# Reading a mixed surface: a nanobody against a DinB-like domain

Some binding sites ask for one kind of chemistry. This one, on a DinB-like domain-containing protein from Pedobacter, asks for several at once. Its helices offer greasy side chains with acidic ones set among them, and a neighbouring loop adds an arginine, exposed backbone and aromatic rings. A binder has to satisfy all of these from a few short loops. Here the binder is a nanobody, and each step tests a handful of mutations on the best design so far, the reference.

Everything below, structures and outcomes alike, is a structure prediction model's opinion of the interface, not a laboratory measurement.

Target sequence: MIDFANELRKAYNTDAWHGNNVSTVIASVKVAQAFARPISDAHSIAELVLHLSSWTEEVISRLSGNLPKEPRNGGWPVPFNETEEYWKAIVTEFSQVNEDLLILVKQFSEYQWRAKLFTGPIPTALLSHFELLNGLIQHHAYHAGQIALLSKFKNHE

Starting nanobody, the first reference: QVQLQESGGGLVQPGGSLRLSCAASGRVSSTNDMSWFRQAPGKEREFVAVASTSYIGEFYADSVQGRFTVSRDDAKNTVYLQMNSLKPEDTAVYYCAIQVYEEGQRGYFYWGQGTQVTVSA

In silico complex, binder last:
């Protein structure tokens, strides 16, 4: 069986098959870049990282047996200020929620991975635990690409 | 909709204390981040503190760190700001804000009307 915890770790902070993992991409971001919105109809890097943390927390909830819902801190939180200290707090949150997910899933048996998620009395989609986690792995890589591109904009002198 | 009602402002001497309250009503939950901002005359509104249920938790502007404490009572949907060791530069209108969410949209803020805090000898 694929080691799904290790596949998450590759996308999150180790050697991703495609190149830079999402944590490495985030670590390259300067504070001035993090809060800028150089594309007016798109999210900032800080908003993308908050979005990743928010959905990772919801995935933890679903893998823990709770009903699927919108993330409890919203799908697209926005920052309260634009200081370097706050950017570090945003980055720390991303690391903390991913470490909590890794702790949760490293204990999963093959049976737990193959079991279907609880979706309530009337199922709307029949995803296994590993299919949900694989979706989050893809989500990390998807937004890492957006963050990497946004980090190429020069907002400073 | 969401409505915010601040209270607890007033006049206080330097070194004194005040406690601000902000009650939220309407479509709110314990997971909506509640925060305090302030605006001094002739200055832009600035962040003071947030009480978040996220991994970030309570977060403070450098200028108030160690003197102000944000807290919340989820049963009352109320956020508090305990302001100790007040300085003249803390003189401002203090605003409560709550971040709300709609599916697929950036979060946005509802703002209270503000409460005046004046620190004067």

Numbering runs sequentially along each chain, so it differs from standard antibody schemes. In the starting model, the binder's CDR2 spans the helices: Ile56 and Phe59 lie against target Tyr86 and Ala89, while Tyr55 reaches target Glu93 and Asp100. CDR1 and CDR3 cover the loop, with several side chains gathered around target Phe80.

## Step 1: p.Thr31Ser/p.Ser54Ala

Can two small polar side chains, one in CDR1 and one in CDR2, be trimmed further?

Prediction: the double mutant is far inferior by the score, and the reference stays. Ser31 keeps what Thr31 had, a side-chain hydrogen bond to the backbone of target Arg72 and contact with that residue. At position 54, the serine's hydrogen bond to target Glu93 disappears, and alanine makes only marginal contacts. Nearby, the binder's Thr53 loses its hydrogen bond to target Asn73, and Ile56 loses touch with target Ile90. A likely reason is that alanine's side chain cannot hydrogen-bond, though the pair was tested only together.

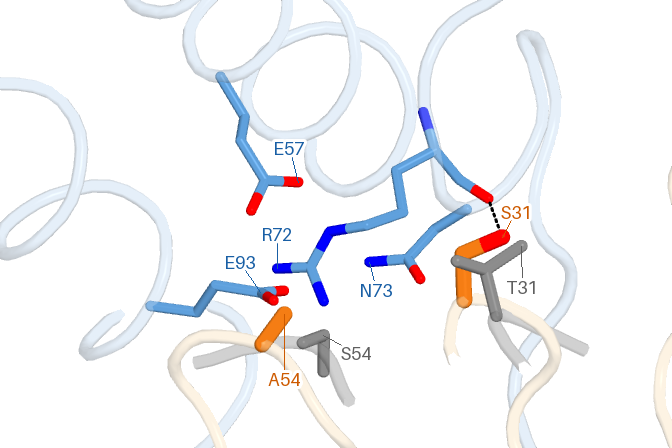
Close-up of p.Thr31Ser/p.Ser54Ala near target Glu57, Arg72, Asn73 and Glu93, with the old side chains in gray, the new ones in orange and the target's residues in blue. Here and below, any dashes link polar atoms that lie close in one sampled model; only those that persist from model to model count as bonds in the text.

## Step 2: p.Gly107Thr/p.Phe109Arg

How does CDR3 respond to a bulkier residue at 107 and a charged one at 109?

Prediction: the change is strongly damaging, so the reference is unchanged. Gly107 had paired backbone to backbone with target Trp76, and Phe109 had rested against target Val78 and Phe80. The model gives no dependable placement for the variant, so its new contacts cannot be read. One plausible inference is that arginine's charge is a poor substitute for an aromatic ring against these nonpolar neighbours.

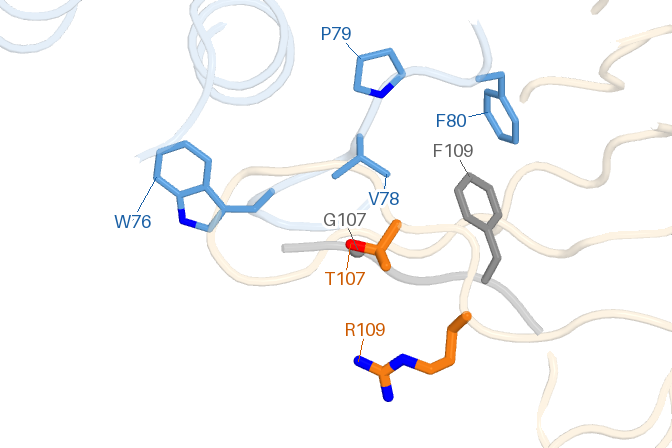
Close-up of p.Gly107Thr/p.Phe109Arg, laid onto the earlier design's pose, near target Trp76, Val78, Pro79 and Phe80.

## Step 3: p.Phe59Asn/p.Phe109Leu

Does the interface need both phenylalanines, one in CDR2 and one in CDR3?

Prediction: the variant underperforms in silico by a wide margin and is not carried forward. Phe59 had covered target Glu85, Tyr86 and Ala89, while Phe109 had covered target Val78 and Phe80. With both replaced, the binding pose is no longer predicted with confidence. Asparagine is smaller and polar, which probably suits the Tyr86 and Ala89 surface less well, but the share owed to each mutation is unknown.

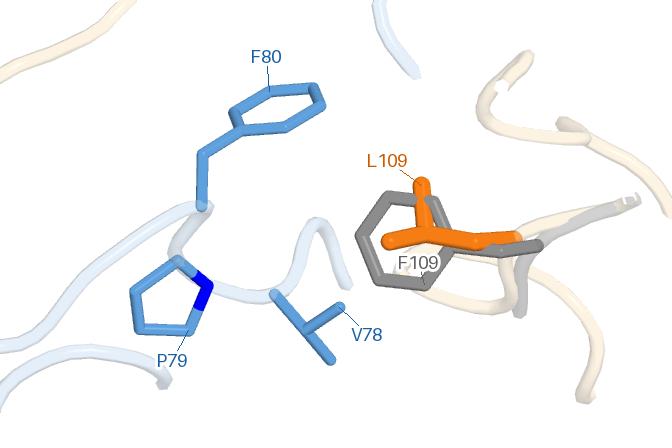
Close-up of p.Phe109Leu, laid onto the earlier design's pose, near target Val78, Pro79 and Phe80.

## Step 4: p.Asp33Glu/p.Val50Leu/p.Ile56His/p.Gly107Ser

What follows from four substitutions spread over all three CDRs?

Prediction: the modelled interaction gets much weaker, and the reference holds. Asp33 and Val50 had both touched target Phe80, Gly107 had its backbone pairing with target Trp76, and Ile56 had nestled among target Tyr86, Ala89, Ile90 and Glu93. None of the replacements can be placed reliably. Histidine is more polar than isoleucine, so it may fit that largely greasy pocket poorly; the other three mutations could matter as well.

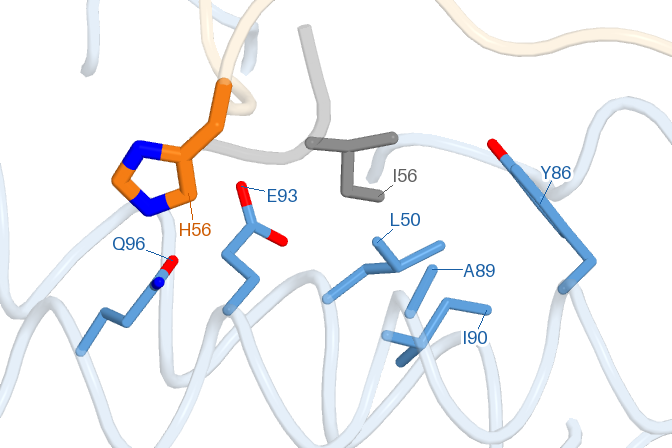
Close-up of p.Ile56His, laid onto the earlier design's pose, near target Leu50, Tyr86, Ala89, Ile90, Glu93 and Gln96.

## Step 5: p.Thr31Asp/p.Tyr55Ser/p.Gln105Val/p.Gly107Met

Can CDR2 manage with a small residue at 55 while CDR1 and CDR3 change too?

Prediction: this set is far inferior by the score, leaving the reference as it was. Tyr55 had been a broad contact, touching target Glu93, Gln96, Val97 and Asp100 and hydrogen-bonding to Asp100. Thr31 had bonded to the backbone of target Arg72, and Gln105 had only grazed target Trp76. The variant's pose is too uncertain to interpret. Serine is probably too short to replace tyrosine's reach, although four changes at once hide the main cause.

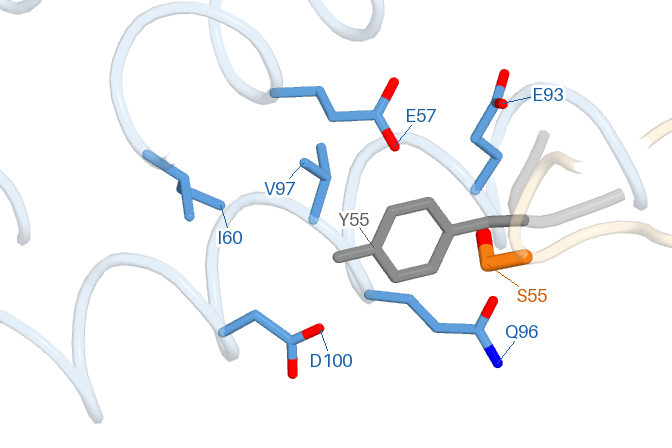
Close-up of p.Tyr55Ser, laid onto the earlier design's pose, near target Glu57, Ile60, Glu93, Gln96, Val97 and Asp100.

## Step 6: p.Ser35Thr/p.Ser54Thr/p.Phe59Glu/p.Gln99Pro

Can an acid stand in for Phe59 while three other CDR positions shift?

Prediction: the combination is severely damaging, and none of it is kept. Phe59 had lain against target Glu85, Tyr86 and Ala89. Ser35 had touched target Phe80, Ser54 had bonded to target Glu93, and Gln99's side chain had bonded to the backbone of target Val78. No trustworthy arrangement emerges for the new residues. A fair inference is that glutamate at 59 brings negative charge towards target Glu85, which is also negative.

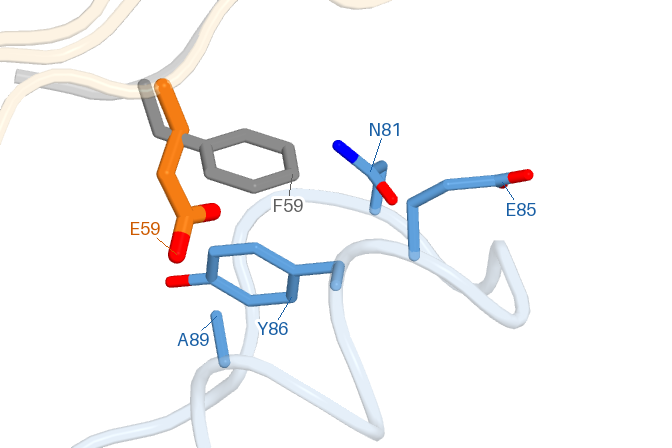
Close-up of p.Phe59Glu, laid onto the earlier design's pose, near target Asn81, Glu85, Tyr86 and Ala89.

## Step 7: p.Ser54Glu/p.Ile56Asn

How does the middle of CDR2 fare with an acid at 54 and an amide at 56?

Prediction: the pair falls far behind the reference, which remains in place. Ser54 had hydrogen-bonded to target Glu93, and Ile56 had filled the space beside target Tyr86, Ala89, Ile90 and Glu93. The model is unsure where the altered loop would sit. Glutamate probably meets repulsion from target Glu93, while the effect of asparagine cannot be separated out.

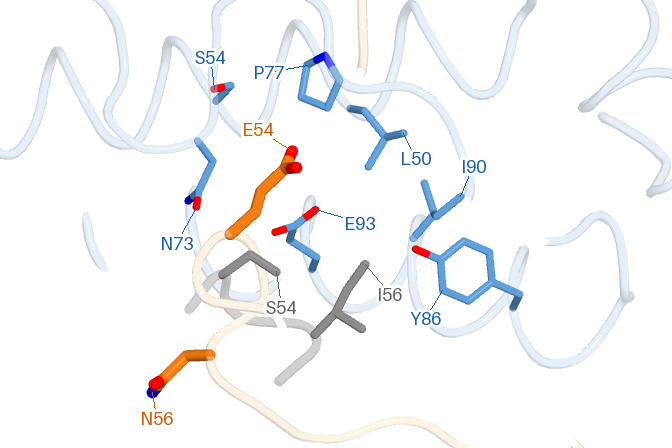
Close-up of p.Ser54Glu/p.Ile56Asn, laid onto the earlier design's pose, near target Leu50, Asn73, Pro77, Tyr86, Ile90 and Glu93, with binder Ser54 also in view.

## Step 8: p.Ser35Gln/p.Thr53Leu

Is there room for larger side chains at 35 in CDR1 and 53 in CDR2?

Prediction: the double mutant is much worse in silico, so the reference does not move. Ser35 had touched target Phe80. Thr53 had made side-chain hydrogen bonds to target Arg72 and Asn73, plus one from its own backbone to Arg72. Confidence in the pose is lost, and with it any view of the new contacts. Glutamine's extra bulk may be hard to fit at 35, but this pairing cannot prove it.

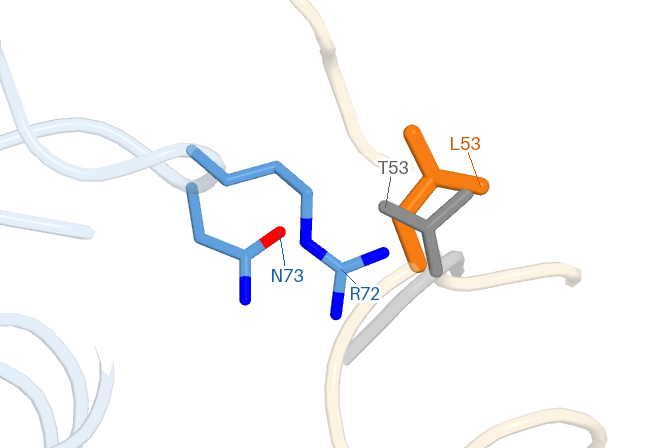
Close-up of p.Thr53Leu near target Arg72 and Asn73.

## Step 9: p.Tyr55Arg/p.Gln105Glu

What if position 55 in CDR2 carries a positive charge and position 105 in CDR3 a negative one?

Prediction: the variant is superior by the score and becomes the new reference, with both mutations carried forward. Tyr55 had used its ring and a hydrogen bond to target Asp100. Arg55 still lies against target Glu93, Gln96 and Val97, and now forms salt bridges with target Glu57 and Asp100. There are costs: Tyr55's backbone hydrogen bond to Glu93 goes, as do side-chain hydrogen bonds from Thr53 to Arg72 and from Ser54 to Glu93. Residue 105 merely brushes target Trp76 before and after. The opposite charges at 55 probably help, though Glu105 was not tested apart.

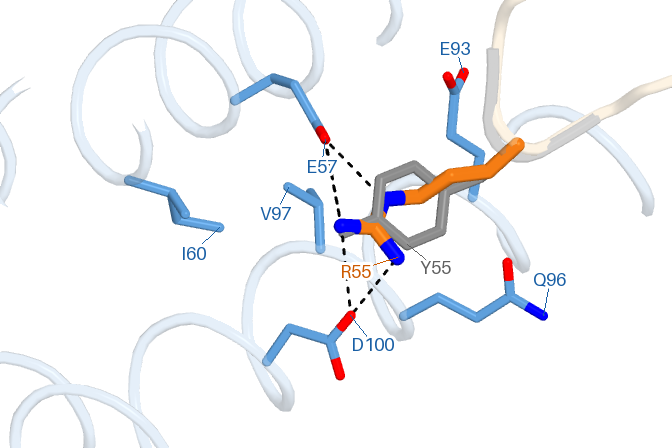
Close-up of p.Tyr55Arg near target Glu57, Ile60, Glu93, Gln96, Val97 and Asp100.

## Step 10: p.Thr31Gly/p.Ile56Tyr/p.Tyr101Ile/p.Phe109Leu

Can the new reference absorb a reshuffle of greasy and aromatic residues across its CDRs?

Prediction: it is far weaker in the model, and the reference from step 9 stays. Ile56 had sat against target Tyr86, Ala89, Ile90 and Glu93. Tyr101 had touched target Asn73, Gly74 and Pro77 and bonded to the backbone of Asn73, while Phe109 had met target Phe80 and Thr31 had held Arg72's backbone. The variant has no well-defined pose. Tyrosine is considerably larger than isoleucine and may not fit at 56, but three other changes accompany it.

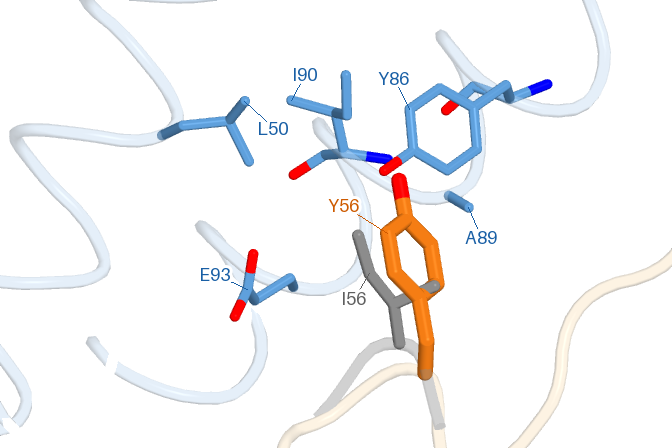
Close-up of p.Ile56Tyr, laid onto the earlier design's pose, near target Leu50, Tyr86, Ala89, Ile90 and Glu93.

## Step 11: p.Asp33Val/p.Arg106Asn

How much rests on the charged residues at 33 in CDR1 and 106 in CDR3?

Prediction: losing both is highly damaging, and the reference is retained. Arg106 had formed a salt bridge with target Glu47 and lain against target Arg37, His43 and Val78, despite the like charge of Arg37. Asp33 had touched target Phe80. The model cannot settle the mutant interface. Asparagine carries no charge to pair with Glu47, a likely part of the loss; the contribution of Val33 is unclear.

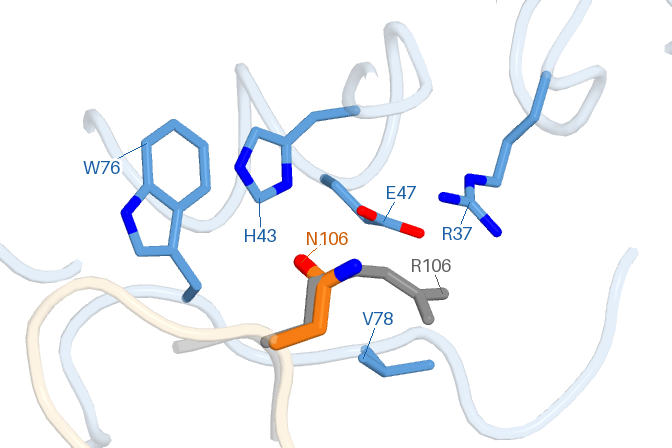
Close-up of p.Arg106Asn, laid onto the earlier design's pose, near target Arg37, His43, Glu47, Trp76 and Val78.

## Step 12: p.Arg55Phe/p.Ile56Tyr

Would two neighbouring aromatic rings serve CDR2 better than arginine and isoleucine?

Prediction: the aromatic pair is far inferior by the score, so Arg55 and Ile56 remain. Arg55 had its salt bridges to target Glu57 and Asp100, and Ile56 its contacts with target Tyr86, Ala89, Ile90 and Glu93. What replaces them cannot be judged, since the predicted pose is unreliable. Phenylalanine has no charge to offer the two acids, which probably contributes.

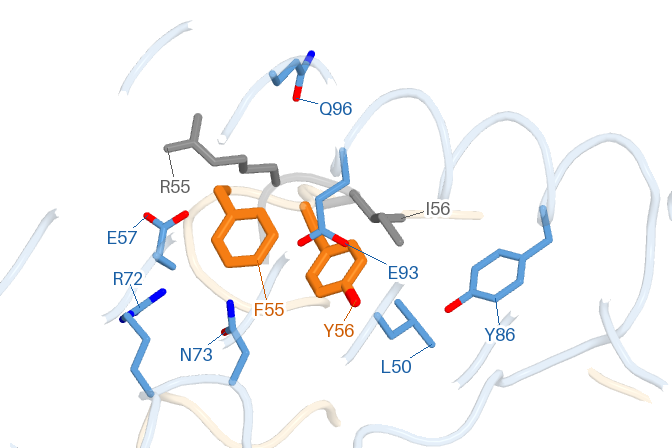
Close-up of p.Arg55Phe/p.Ile56Tyr, laid onto the earlier design's pose, near target Leu50, Glu57, Arg72, Asn73, Tyr86, Glu93 and Gln96.

## Step 13: p.Thr31Trp/p.Gly104Leu

Can bulk at 31 in CDR1 and 104 in CDR3 add useful surface?

Prediction: the bulkier variant greatly underperforms, and the reference stands. Thr31 had bonded through its side chain to the backbone of target Arg72 and touched that residue; Gly104 had barely met target Trp76. The model offers no firm position for either newcomer. Tryptophan may simply be too large for threonine's place, but Leu104 could equally be at fault.

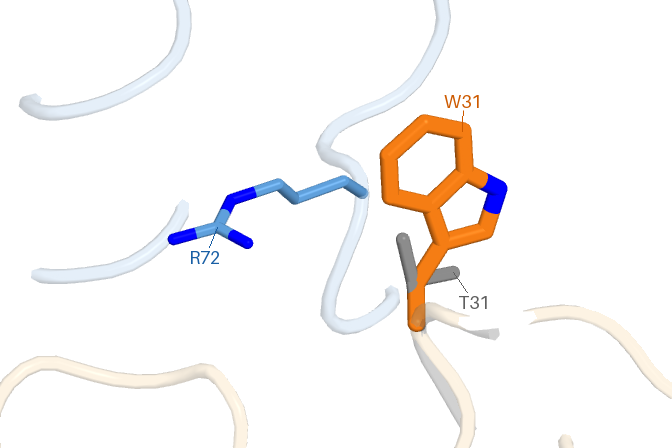
Close-up of p.Thr31Trp near target Arg72.

## Step 14: p.Asp33Pro/p.Ser52Thr/p.Thr53Lys/p.Tyr101Phe

What do four changes do together, one in CDR1, two in CDR2 and one in CDR3?

Prediction: the set outperforms the reference in silico, and all four mutations are carried forward. Pro33 still touches target Phe80, as Asp33 did. Residue 52 has no steady target contact either way, and Lys53 keeps the backbone hydrogen bond to target Arg72. Phe101 gives up tyrosine's hydrogen bond to the backbone of Asn73 but retains contact with target Asn73, Gly74 and Pro77, and adds Trp76. Elsewhere, the backbones of Ser54 and Arg55 gain hydrogen bonds to target Asn73 and Glu93. The extra aromatic contact may help, but no single mutation can claim the gain.

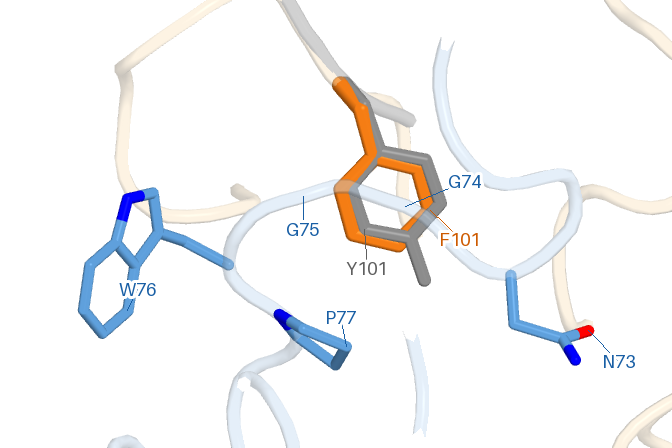
Close-up of p.Tyr101Phe near target Asn73, Gly74, Gly75, Trp76 and Pro77.

## Step 15: p.Pro33Asp/p.Ile56Lys

What happens when CDR1 regains its original aspartate and CDR2 takes a lysine at 56?

Prediction: the interaction is modelled as far weaker, and the step 14 design stays the reference. Pro33 had touched target Phe80, and Ile56 had kept its place by target Tyr86, Ala89, Ile90 and Glu93. The pose becomes too uncertain to show new contacts. Asp33 served in earlier references, so suspicion falls more on Lys56, whose charge probably suits the greasy part of this pocket badly even with Glu93 close by.

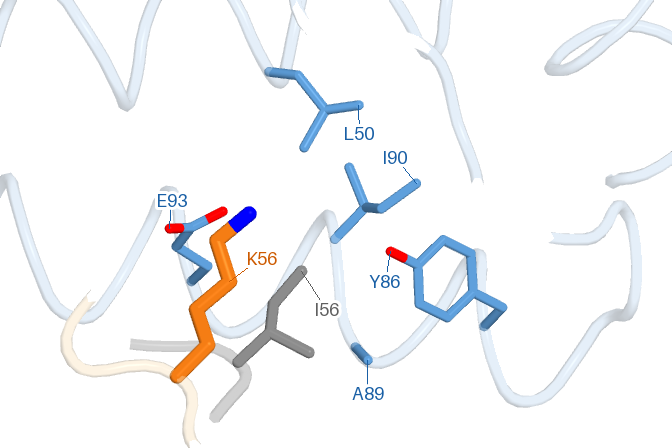
Close-up of p.Ile56Lys, laid onto the earlier design's pose, near target Leu50, Tyr86, Ala89, Ile90 and Glu93.

## Step 16: p.Val50Ile/p.Ile56Leu

Are close greasy relatives interchangeable at 50 and 56 in CDR2?

Prediction: the swap is inferior by the score, clearly though not drastically, and is not adopted. Ile50 touches target Phe80 just as Val50 did. Leu56 stays against target Ala89 and Glu93 but loses Tyr86 and Ile90. Leucine is as greasy as isoleucine, so the difference in side-chain shape may matter here.

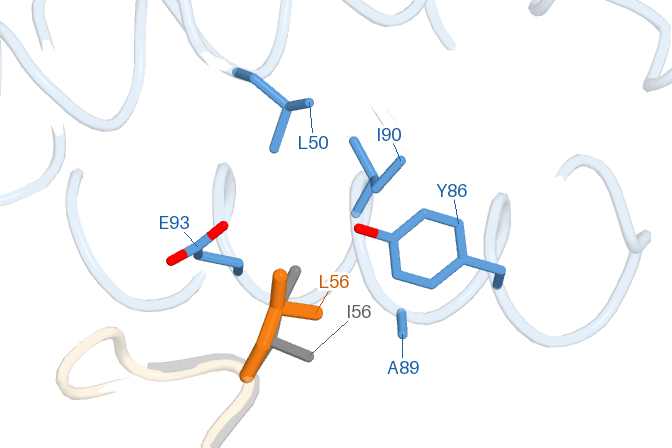
Close-up of p.Ile56Leu near target Leu50, Tyr86, Ala89, Ile90 and Glu93.

## The best design

The step 14 design finishes as the overall best, ranked far above the start by the score and with a confidently predicted interface. It carries p.Asp33Pro/p.Ser52Thr/p.Thr53Lys/p.Tyr55Arg/p.Tyr101Phe/p.Gln105Glu.

Final nanobody: QVQLQESGGGLVQPGGSLRLSCAASGRVSSTNPMSWFRQAPGKEREFVAVATKSRIGEFYADSVQGRFTVSRDDAKNTVYLQMNSLKPEDTAVYYCAIQVFEEGERGYFYWGQGTQVTVSA

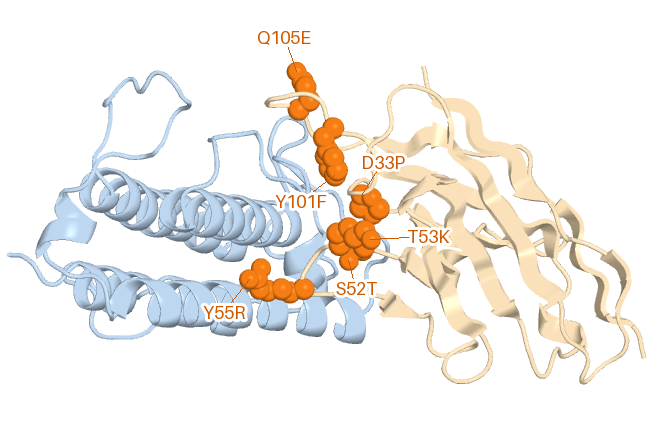
The whole final complex, with the target in pale blue, the binder in pale orange and the side chains that differ from the start as orange spheres.

## What this target wants from a binder

The predictions favor a binder that matches each patch with its own chemistry. On the helices, position 56 wants isoleucine: histidine, asparagine, tyrosine, lysine and leucine all appear in losing variants, always with a companion mutation. Position 59 seems to want a large aromatic, since its polar and acidic replacements both fall in losing sets. Position 55 favors a long, positive side chain that can reach target Glu57 and Asp100; serine and phenylalanine fare badly in company. At 54, a small hydrogen-bonding serine looks safest, and added negative charge near Glu93 is best avoided.

Around the loop, an aromatic at 101 suits target Trp76 and Pro77, and Phe109 suits Val78 and Phe80. Arg106 is worth keeping for target Glu47, and Gly107 for its backbone pairing with Trp76. Thr31 and Ser35 have no successful replacement so far, while 33 and 53 accept proline and lysine, at least as part of the step 14 set.

Because every step combines mutations, these are leanings rather than isolated effects, and whether the final design truly binds remains unknown.